# Shaping a nanobody against a DUF59 domain

An arginine stands out on this site: it is the only basic residue there, set on a helix beside a stretch of leucine, valine and proline, with a glutamate one turn away. The target is a DUF59 domain-containing protein from Chloroflexota, possibly just one domain of it, and the binder is a 120-residue nanobody.

Target sequence: MDRDQLQKDVIKRLQSVIDPETGVDIVRMRLIQDITIDDEGNICYVFKPSSPLCPIAVPLALSIMRAISEVPGIMRQKIEVKEYSQAEALTELLQNLFKI

Starting nanobody: EVQLVESGGGLVQPGGSLRLSCAASGFISGIISMAWFRQAPGKEREFVAESWLGGITFYGASVVGRFTMSRDDSKNTVYLQMNSLRAEDTAVYYCAARDLRDRYLRFDYWGQGTLVTVSS

In silico complex, binder last:
Amino acid sequence: MDRDQLQKDVIKRLQSVIDPETGVDIVRMRLIQDITIDDEGNICYVFKPSSPLCPIAVPLALSIMRAISEVPGIMRQKIEVKEYSQAEALTELLQNLFKI
Amino acid sequence: EVQLVESGGGLVQPGGSLRLSCAASGFISGIISMAWFRQAPGKEREFVAESWLGGITFYGASVVGRFTMSRDDSKNTVYLQMNSLRAEDTAVYYCAARDLRDRYLRFDYWGQGTLVTVSS
Repeated sequence: MDRDQLQKDVIKRLQSVIDPETGVDIVRMRLIQDITIDDEGNICYVFKPSSPLCPIAVPLALSIMRAISEVPGIMRQKIEVKEYSQAEALTELLQNLFKI
Repeated sequence: EVQLVESGGGLVQPGGSLRLSCAASGFISGIISMAWFRQAPGKEREFVAESWLGGITFYGASVVGRFTMSRDDSKNTVYLQMNSLRAEDTAVYYCAARDLRDRYLRFDYWGQGTLVTVSS
């Protein structure tokens, strides 16, 4: 799968992730930014919760990583959490759960 | 199946302290967060605190600064240290848990509750 198609597949899969407070998918809410994918299927991206104190940031981030992991061709993920009060702790939790 | 058992509730005077415990048992390998909720008579259930694996913790506005949540992963138990208790903290306190296997990460498991009464 070429990188352009893989990125389209990732975005389509992320559209299935719904913010339970708004009922709107996270792509439309612009919670995911700066997606890059290399030739080995390694993806990097930024997660920006809707507010610095977003009470659902952890379950949303887990749903995002699960959704991306289910896309054929993705091998590894690197998530950066930005504009969130506990960004480092959340990043660390996600890395430990997904061994990244 | 996961079972959650709360303990530590009781009668305490205003300004006092209590420590609640919630022990999880059963098929717990997927549990990723444990939380405390409370419900006073005639009121809706209120979020109190939640602790995620790895230590990320959230508190409800009415208890922040007075309550502290902690975990003992070796015992699969979470604690709620309640300090500076007030009459409005009187409620049944429920332990709840989220399972990573639930696609929506809902609180699928609930304990039966433990009563905390703050009264002079």

All structures and effects here come from comparing computed models of the complex, and nothing has been measured. Numbering runs sequentially along each chain rather than following an antibody scheme. Swaps are always in the nanobody, and each mutant is compared with the working design, meaning the best one so far. At the outset, the nanobody has no reliably modelled position on the target.

## The far end of CDR2

I56→F, in CDR2, is predicted to be damaging. It replaces a branched aliphatic side chain with a larger, flat ring. Neither version docks convincingly, so there are no contacts to explain the difference, and isoleucine stays.

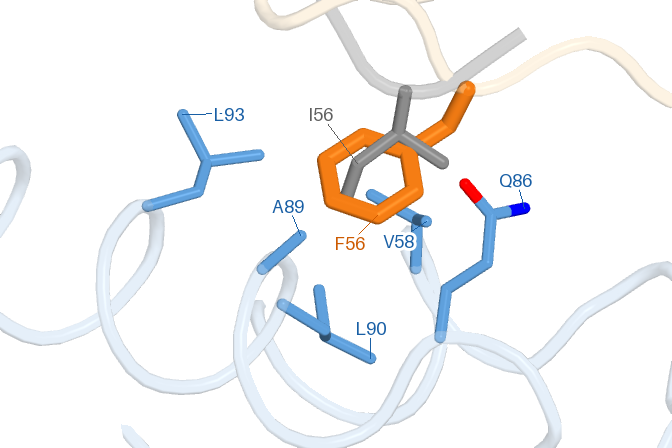
I56→F near target V58, Q86, A89, L90 and L93, with the old side chain gray, the new one orange and target residues blue. Dashes in these pictures mark polar contacts in a single prediction; a bond that most other predictions lack is treated as absent in the text.

F58→N, two residues along, is predicted to stabilize the complex. A credible binding mode now appears, with the asparagine resting against P55 in a target loop. A small polar side chain may fit this edge better than a phenyl ring, though there is no earlier pose to compare. This mutant becomes the working design.

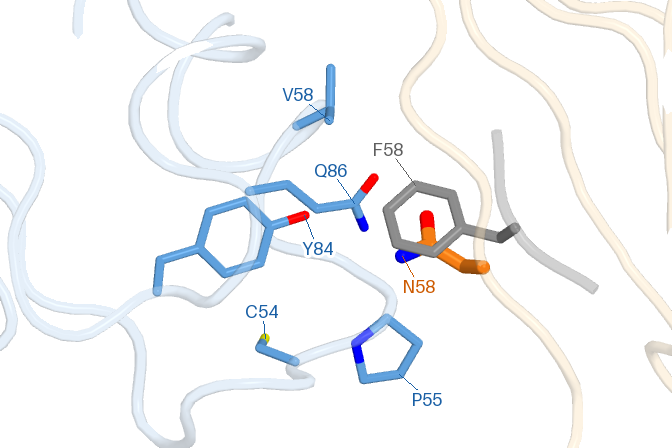
F58→N with target C54, P55, V58, Y84 and Q86.

## CDR3 and the helix carrying R66

L105→Y, in CDR3, is predicted to be advantageous and is carried forward. The leucine lies against target P59 and L62, whereas the tyrosine reaches from L62 to R66. The nanobody's R103 also settles against R66 despite their shared charge, while its L100 loses a backbone hydrogen bond to that arginine. An aromatic ring plausibly suits this spot because it can cover a leucine and lie along an arginine at once.

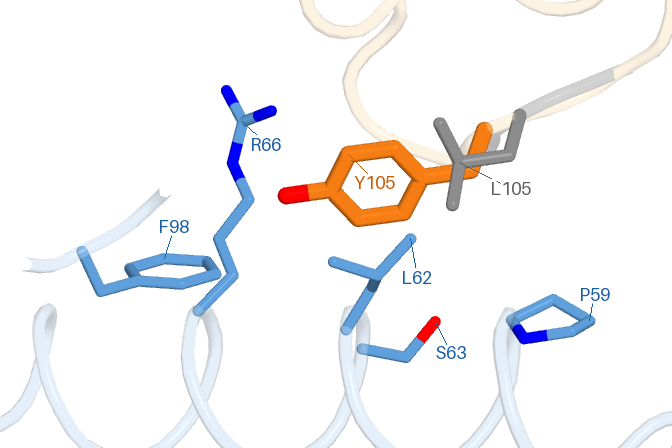
L105→Y with target P59, L62, S63, R66 and F98.

D102→Q is predicted to destabilize the complex. Both side chains only graze target R66, but the neighboring R103 stops packing against it. The aspartate may help hold CDR3 in shape or offset the positive charge gathered here, and it is retained.

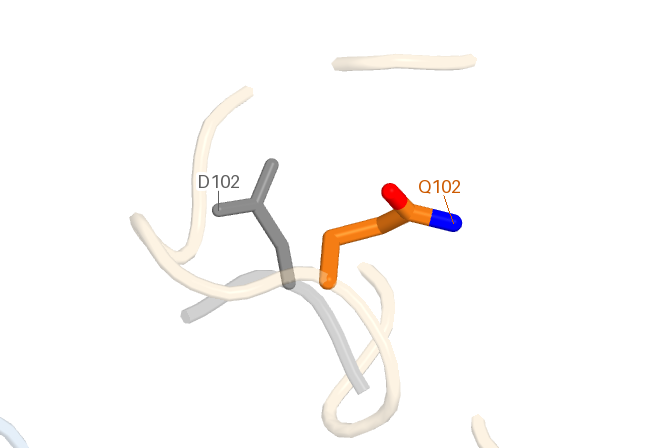
D102→Q, with no target residue near enough to be drawn.

M34→R + Y105→L is predicted to be damaging. Position 34, in CDR1, makes no consistent target contact as either residue. The restored leucine keeps target L62 but loses R66, R103 leaves R66 too, and the L100 backbone bond returns. This largely reverses the earlier tyrosine swap, which could account for the result, but the share due to M34→R is unknown.

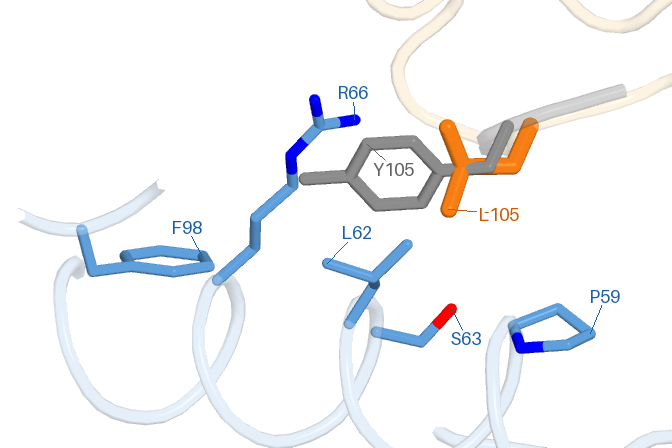
The Y105→L swap of this pair, with target P59, L62, S63, R66 and F98.

## The hydrophobic surface around L62

W52→T, in CDR2, is predicted to be severely damaging. The tryptophan spans target V58, P59 and L62 on one helix and L93 on another, and with threonine the model no longer finds a dependable pose. A short, partly polar side chain presumably cannot replace the broad indole that bridges these helices.

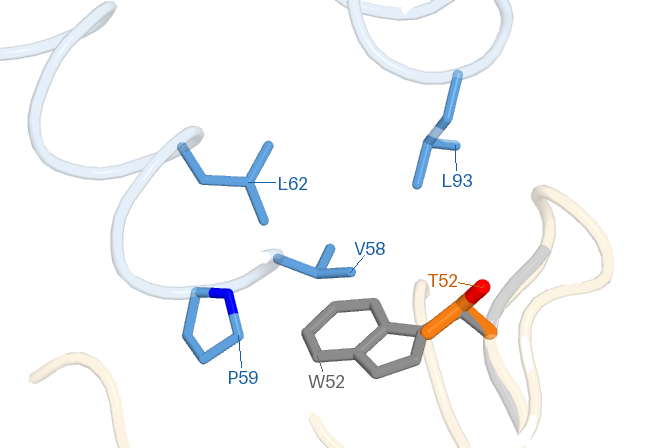
W52→T overlaid on the working design's pose, with target V58, P59, L62 and L93.

I32→V, in CDR1, is predicted to destabilize the complex. The isoleucine only brushes target L62, while the smaller valine packs against L97. The contacts do not explain this result, and they show that gaining one need not improve a design.

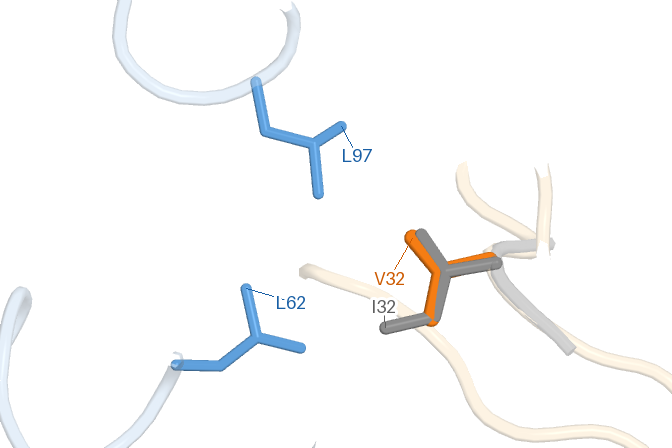
I32→V with target L62 and L97.

For Y105→K, the prediction is strong destabilization. The tyrosine's packing on target L62 and R66 gives way to a faint touch on S63. The nanobody's Y104 takes over those two partners, and R103 moves away from target R13 and R66, suggesting a rearranged interface. Lysine offers no ring and brings a positive charge toward an arginine, both likely drawbacks. The working design still carries just F58→N + L105→Y.

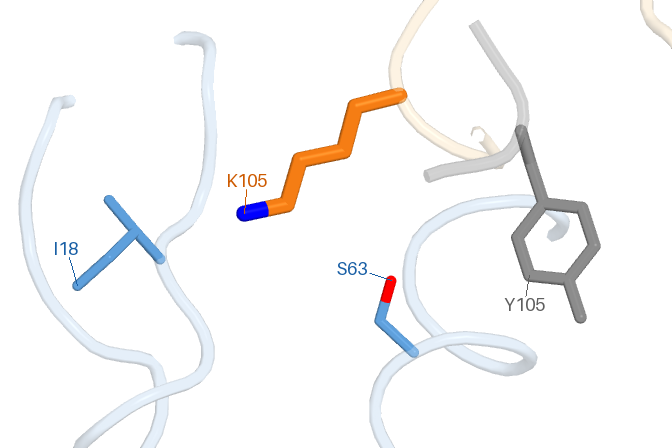
Y105→K with target I18 and S63, the earlier nanobody overlaid on the mutant's pose.

## The two flanks, around L93 and R66

G55→Y, in CDR2, is predicted to be advantageous and joins the working design. Glycine scarcely reaches target Q86, but tyrosine lies along E92, L93 and N96. Its ring and hydroxyl seem well matched to a helix face where a leucine sits among polar residues. Elsewhere, the nanobody's I32 gains packing on target L97 and its N58 hydrogen-bonds to Q86, while T57 loses a backbone bond to Q86 and R98 loses contact with P59.

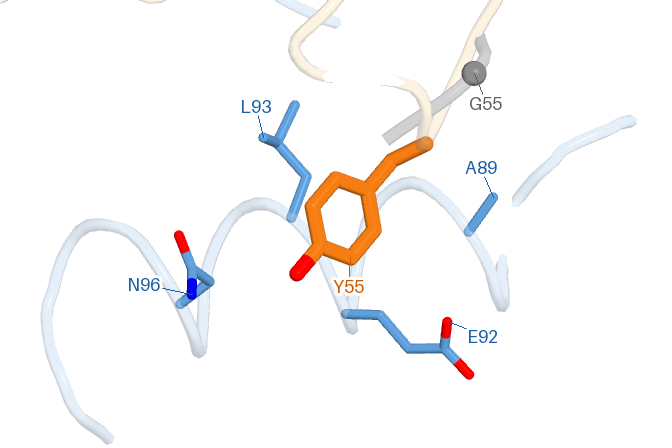
G55→Y with target A89, E92, L93 and N96.

R101→P, in CDR3, is predicted to be damaging. Either residue has only marginal contact with target R66, yet the nanobody's I32 comes off L97. Proline restricts the backbone and removes an amide hydrogen, so an altered loop shape is a reasonable guess.

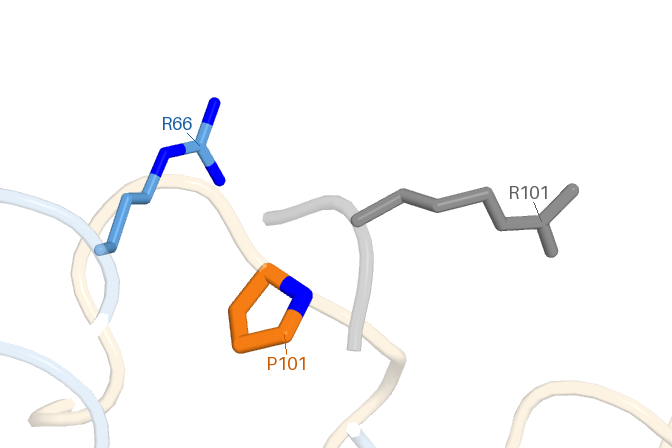
R101→P beside target R66.

Y55→R + D102→N is predicted to destabilize the complex severely. The tyrosine's contacts with target E92, L93 and N96 and the aspartate's slight one with R66 disappear along with any trustworthy pose. An arginine might seem a natural partner for E92, but this pair removes both an aromatic ring and a negative charge, and their effects cannot be separated.

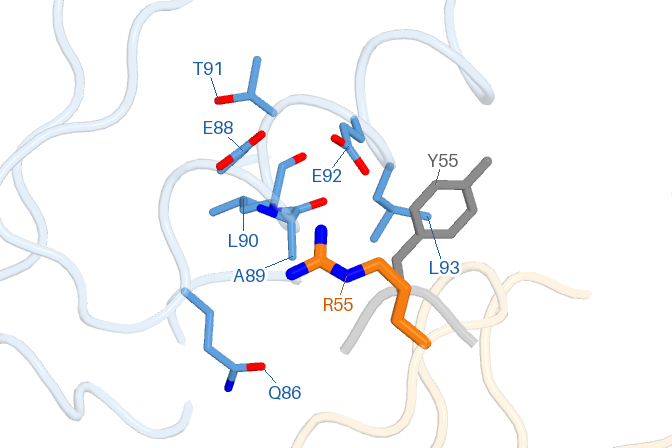
The Y55→R swap overlaid on the working design's pose, with target Q86 and E88 through L93.

I56→V + T57→Q is predicted to stabilize the complex, and both swaps are kept. Valine holds the same target partners as isoleucine: V58, Q86, A89 and L90. Position 57 goes from skimming Q86 to hydrogen-bonding with it through the backbone, while N58 gives up its own bond to Q86. Threonine made such a backbone bond earlier, so this may reflect better seating of the loop rather than anything specific to glutamine. Neither swap can be credited alone.

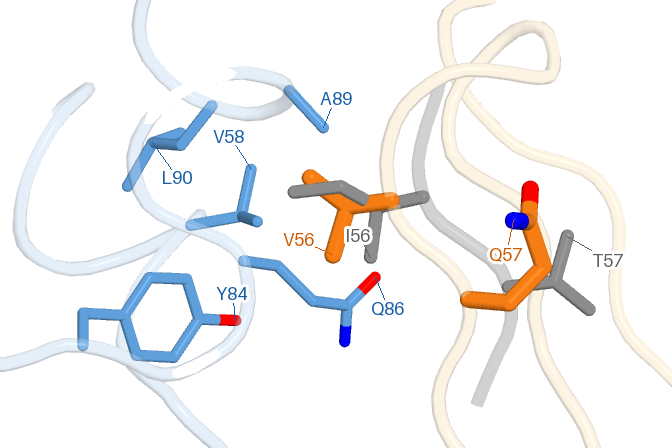
I56→V + T57→Q with target V58, Y84, Q86, A89 and L90.

L100→R, in CDR3, is predicted to be highly damaging. In the current working design, L100 again has its backbone hydrogen bond to target R66, whereas the mutant cannot be placed with confidence. Arginine has the same backbone atoms, so the side chain is the likely trouble, perhaps through lost hydrophobic support or extra positive charge in an already arginine-rich loop.

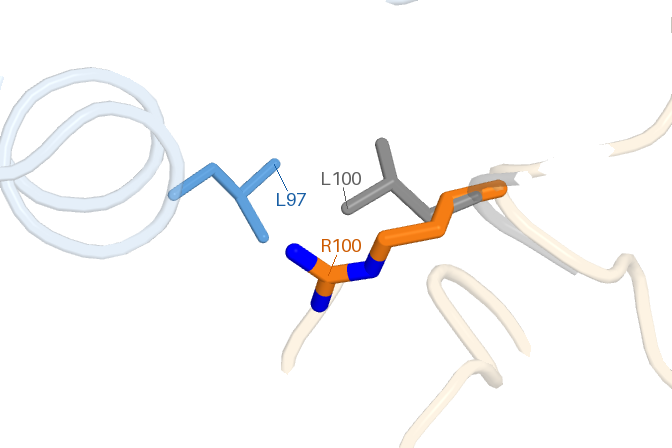
L100→R overlaid on the working design's pose, with target L97.

The reversion Y55→G is predicted to destabilize the complex. The tyrosine now rests on target E92 and L93, and glycine leaves only glancing contacts with Q86 and A89. The nanobody's L53 also loses its packing on L93. This agrees with the forward swap and suggests that the ring both covers the helix and steadies its neighbors.

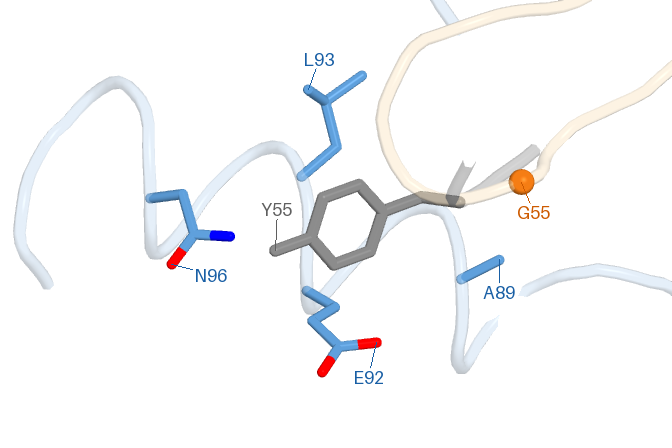
Y55→G with target A89, E92, L93 and N96.

## CDR3 along the P59 to E70 face

Y104→G is predicted to be very damaging. The tyrosine has no persistent target contact, and glycine only comes lightly up to P59. The telling change is in CDR2, where W52 loses target L62 and L93. Y104 probably supports the binding surface from within the nanobody, and a flexible glycine may let that arrangement slip.

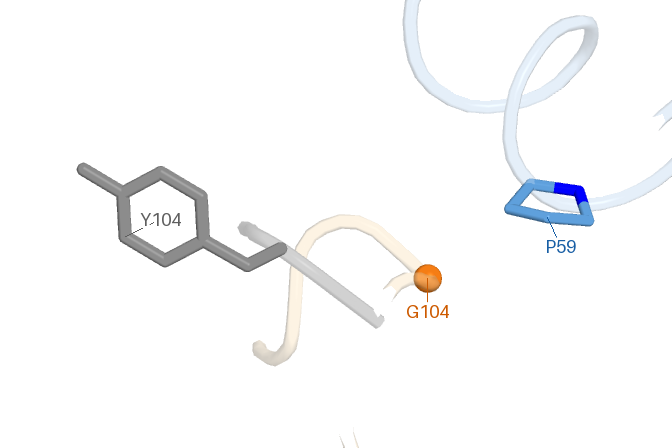
Y104→G with target P59, the earlier nanobody overlaid on the mutant's pose.

Y105→W is predicted to be damaging. In the working design, the tyrosine packs on target L62 and R66 and also hydrogen-bonds to R66. Tryptophan keeps the packing and adds S63 but loses that bond, while R103 gains a backbone bond to R66. The fit of the phenol ring and its hydroxyl seems to matter more than extra aromatic area.

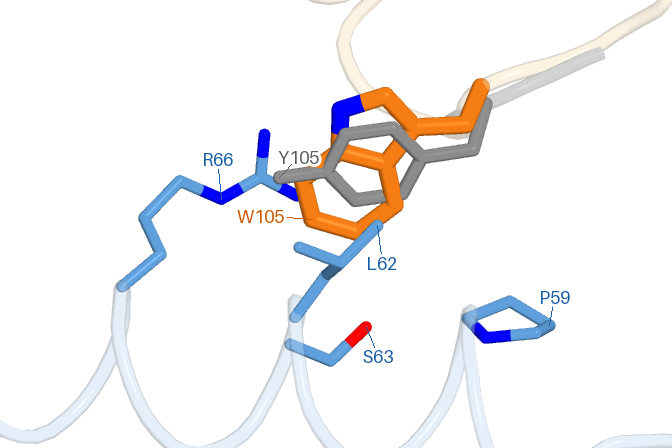
Y105→W with target P59, L62, S63 and R66.

W52→P + Y105→F is predicted to destabilize the complex greatly. No reliable pose remains to show the former contacts of W52 with target V58, P59, L62 and L93, or of Y105 with L62 and R66. Given the threonine mutant, losing the indole could be enough, so this says little about phenylalanine at 105.

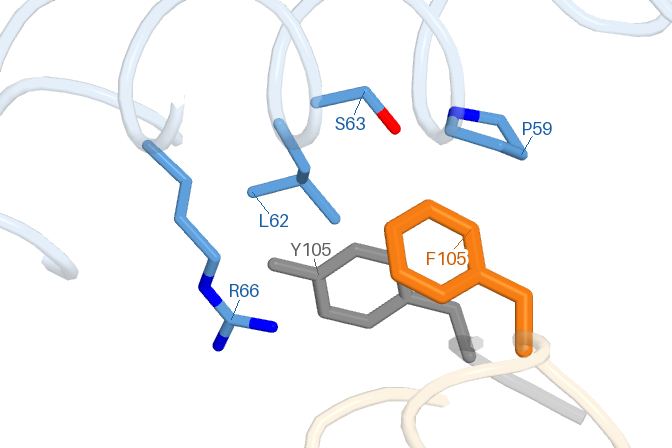
The Y105→F swap overlaid on the working design's pose, with target P59, L62, S63 and R66.

R103→D is predicted to be tolerated, with essentially no net change. The arginine packs against target R66 and forms a salt bridge with E70, while aspartate merely brushes S63. Meanwhile, the nanobody's N58 regains its hydrogen bond to Q86, and Y104 forms one with R66. These bonds and relief from like-charge repulsion may balance the lost contacts. With no gain, R103 stays.

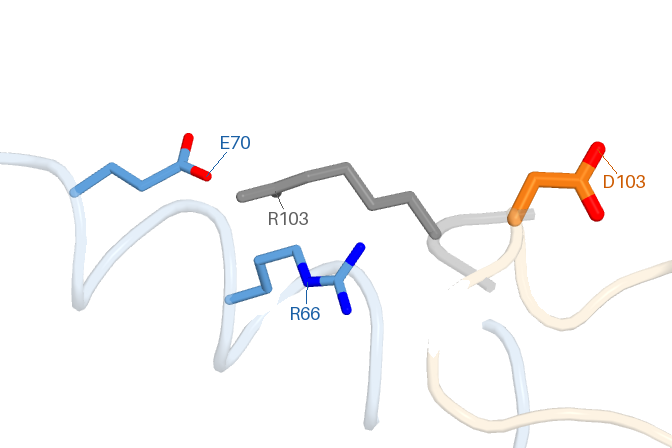
R103→D with target R66 and E70.

## What the target wants from a binder

The best design carries G55→Y + I56→V + T57→Q + F58→N + L105→Y. It is predicted to form a far more stable complex than the starting nanobody, with a confidently modelled interface.

Final nanobody: EVQLVESGGGLVQPGGSLRLSCAASGFISGIISMAWFRQAPGKEREFVAESWLGYVQNYGASVVGRFTMSRDDSKNTVYLQMNSLRAEDTAVYYCAARDLRDRYYRFDYWGQGTLVTVSS

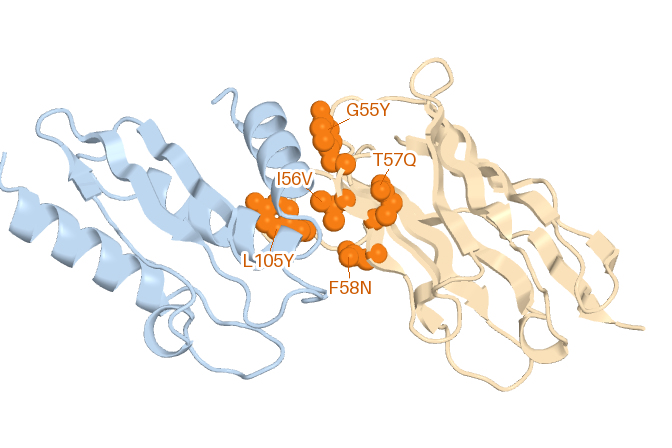
The whole final complex, with the target pale blue, the nanobody pale orange and side chains that differ from the start as orange spheres.

The predictions favor broad hydrophobic cover across the two target helices. The nanobody's W52 supplies it over V58, P59, L62 and L93, helped by L53 on L93 and a tyrosine at 55 against E92 and L93. A branched aliphatic residue at 56 fits among target V58, Q86, A89 and L90. At the adjoining loop edge, the models favor a backbone hydrogen bond from 57 to target Q86 and asparagine over phenylalanine at 58.

Beside target R66, the preferred residue at 105 is tyrosine, which offers both packing and a hydrogen bond and outperforms leucine, lysine and tryptophan. L100, whose backbone also bonds to R66, is worth keeping, as are I32, R101, D102 and especially Y104, despite their sparse direct contacts. Position 103 accepts either arginine or aspartate, so its salt bridge to target E70 appears dispensable.

The computed results argue most strongly against giving up the tryptophan at 52, putting arginine at 100 or lysine at 105, and stripping Y104 down to glycine just because it seems not to touch the target.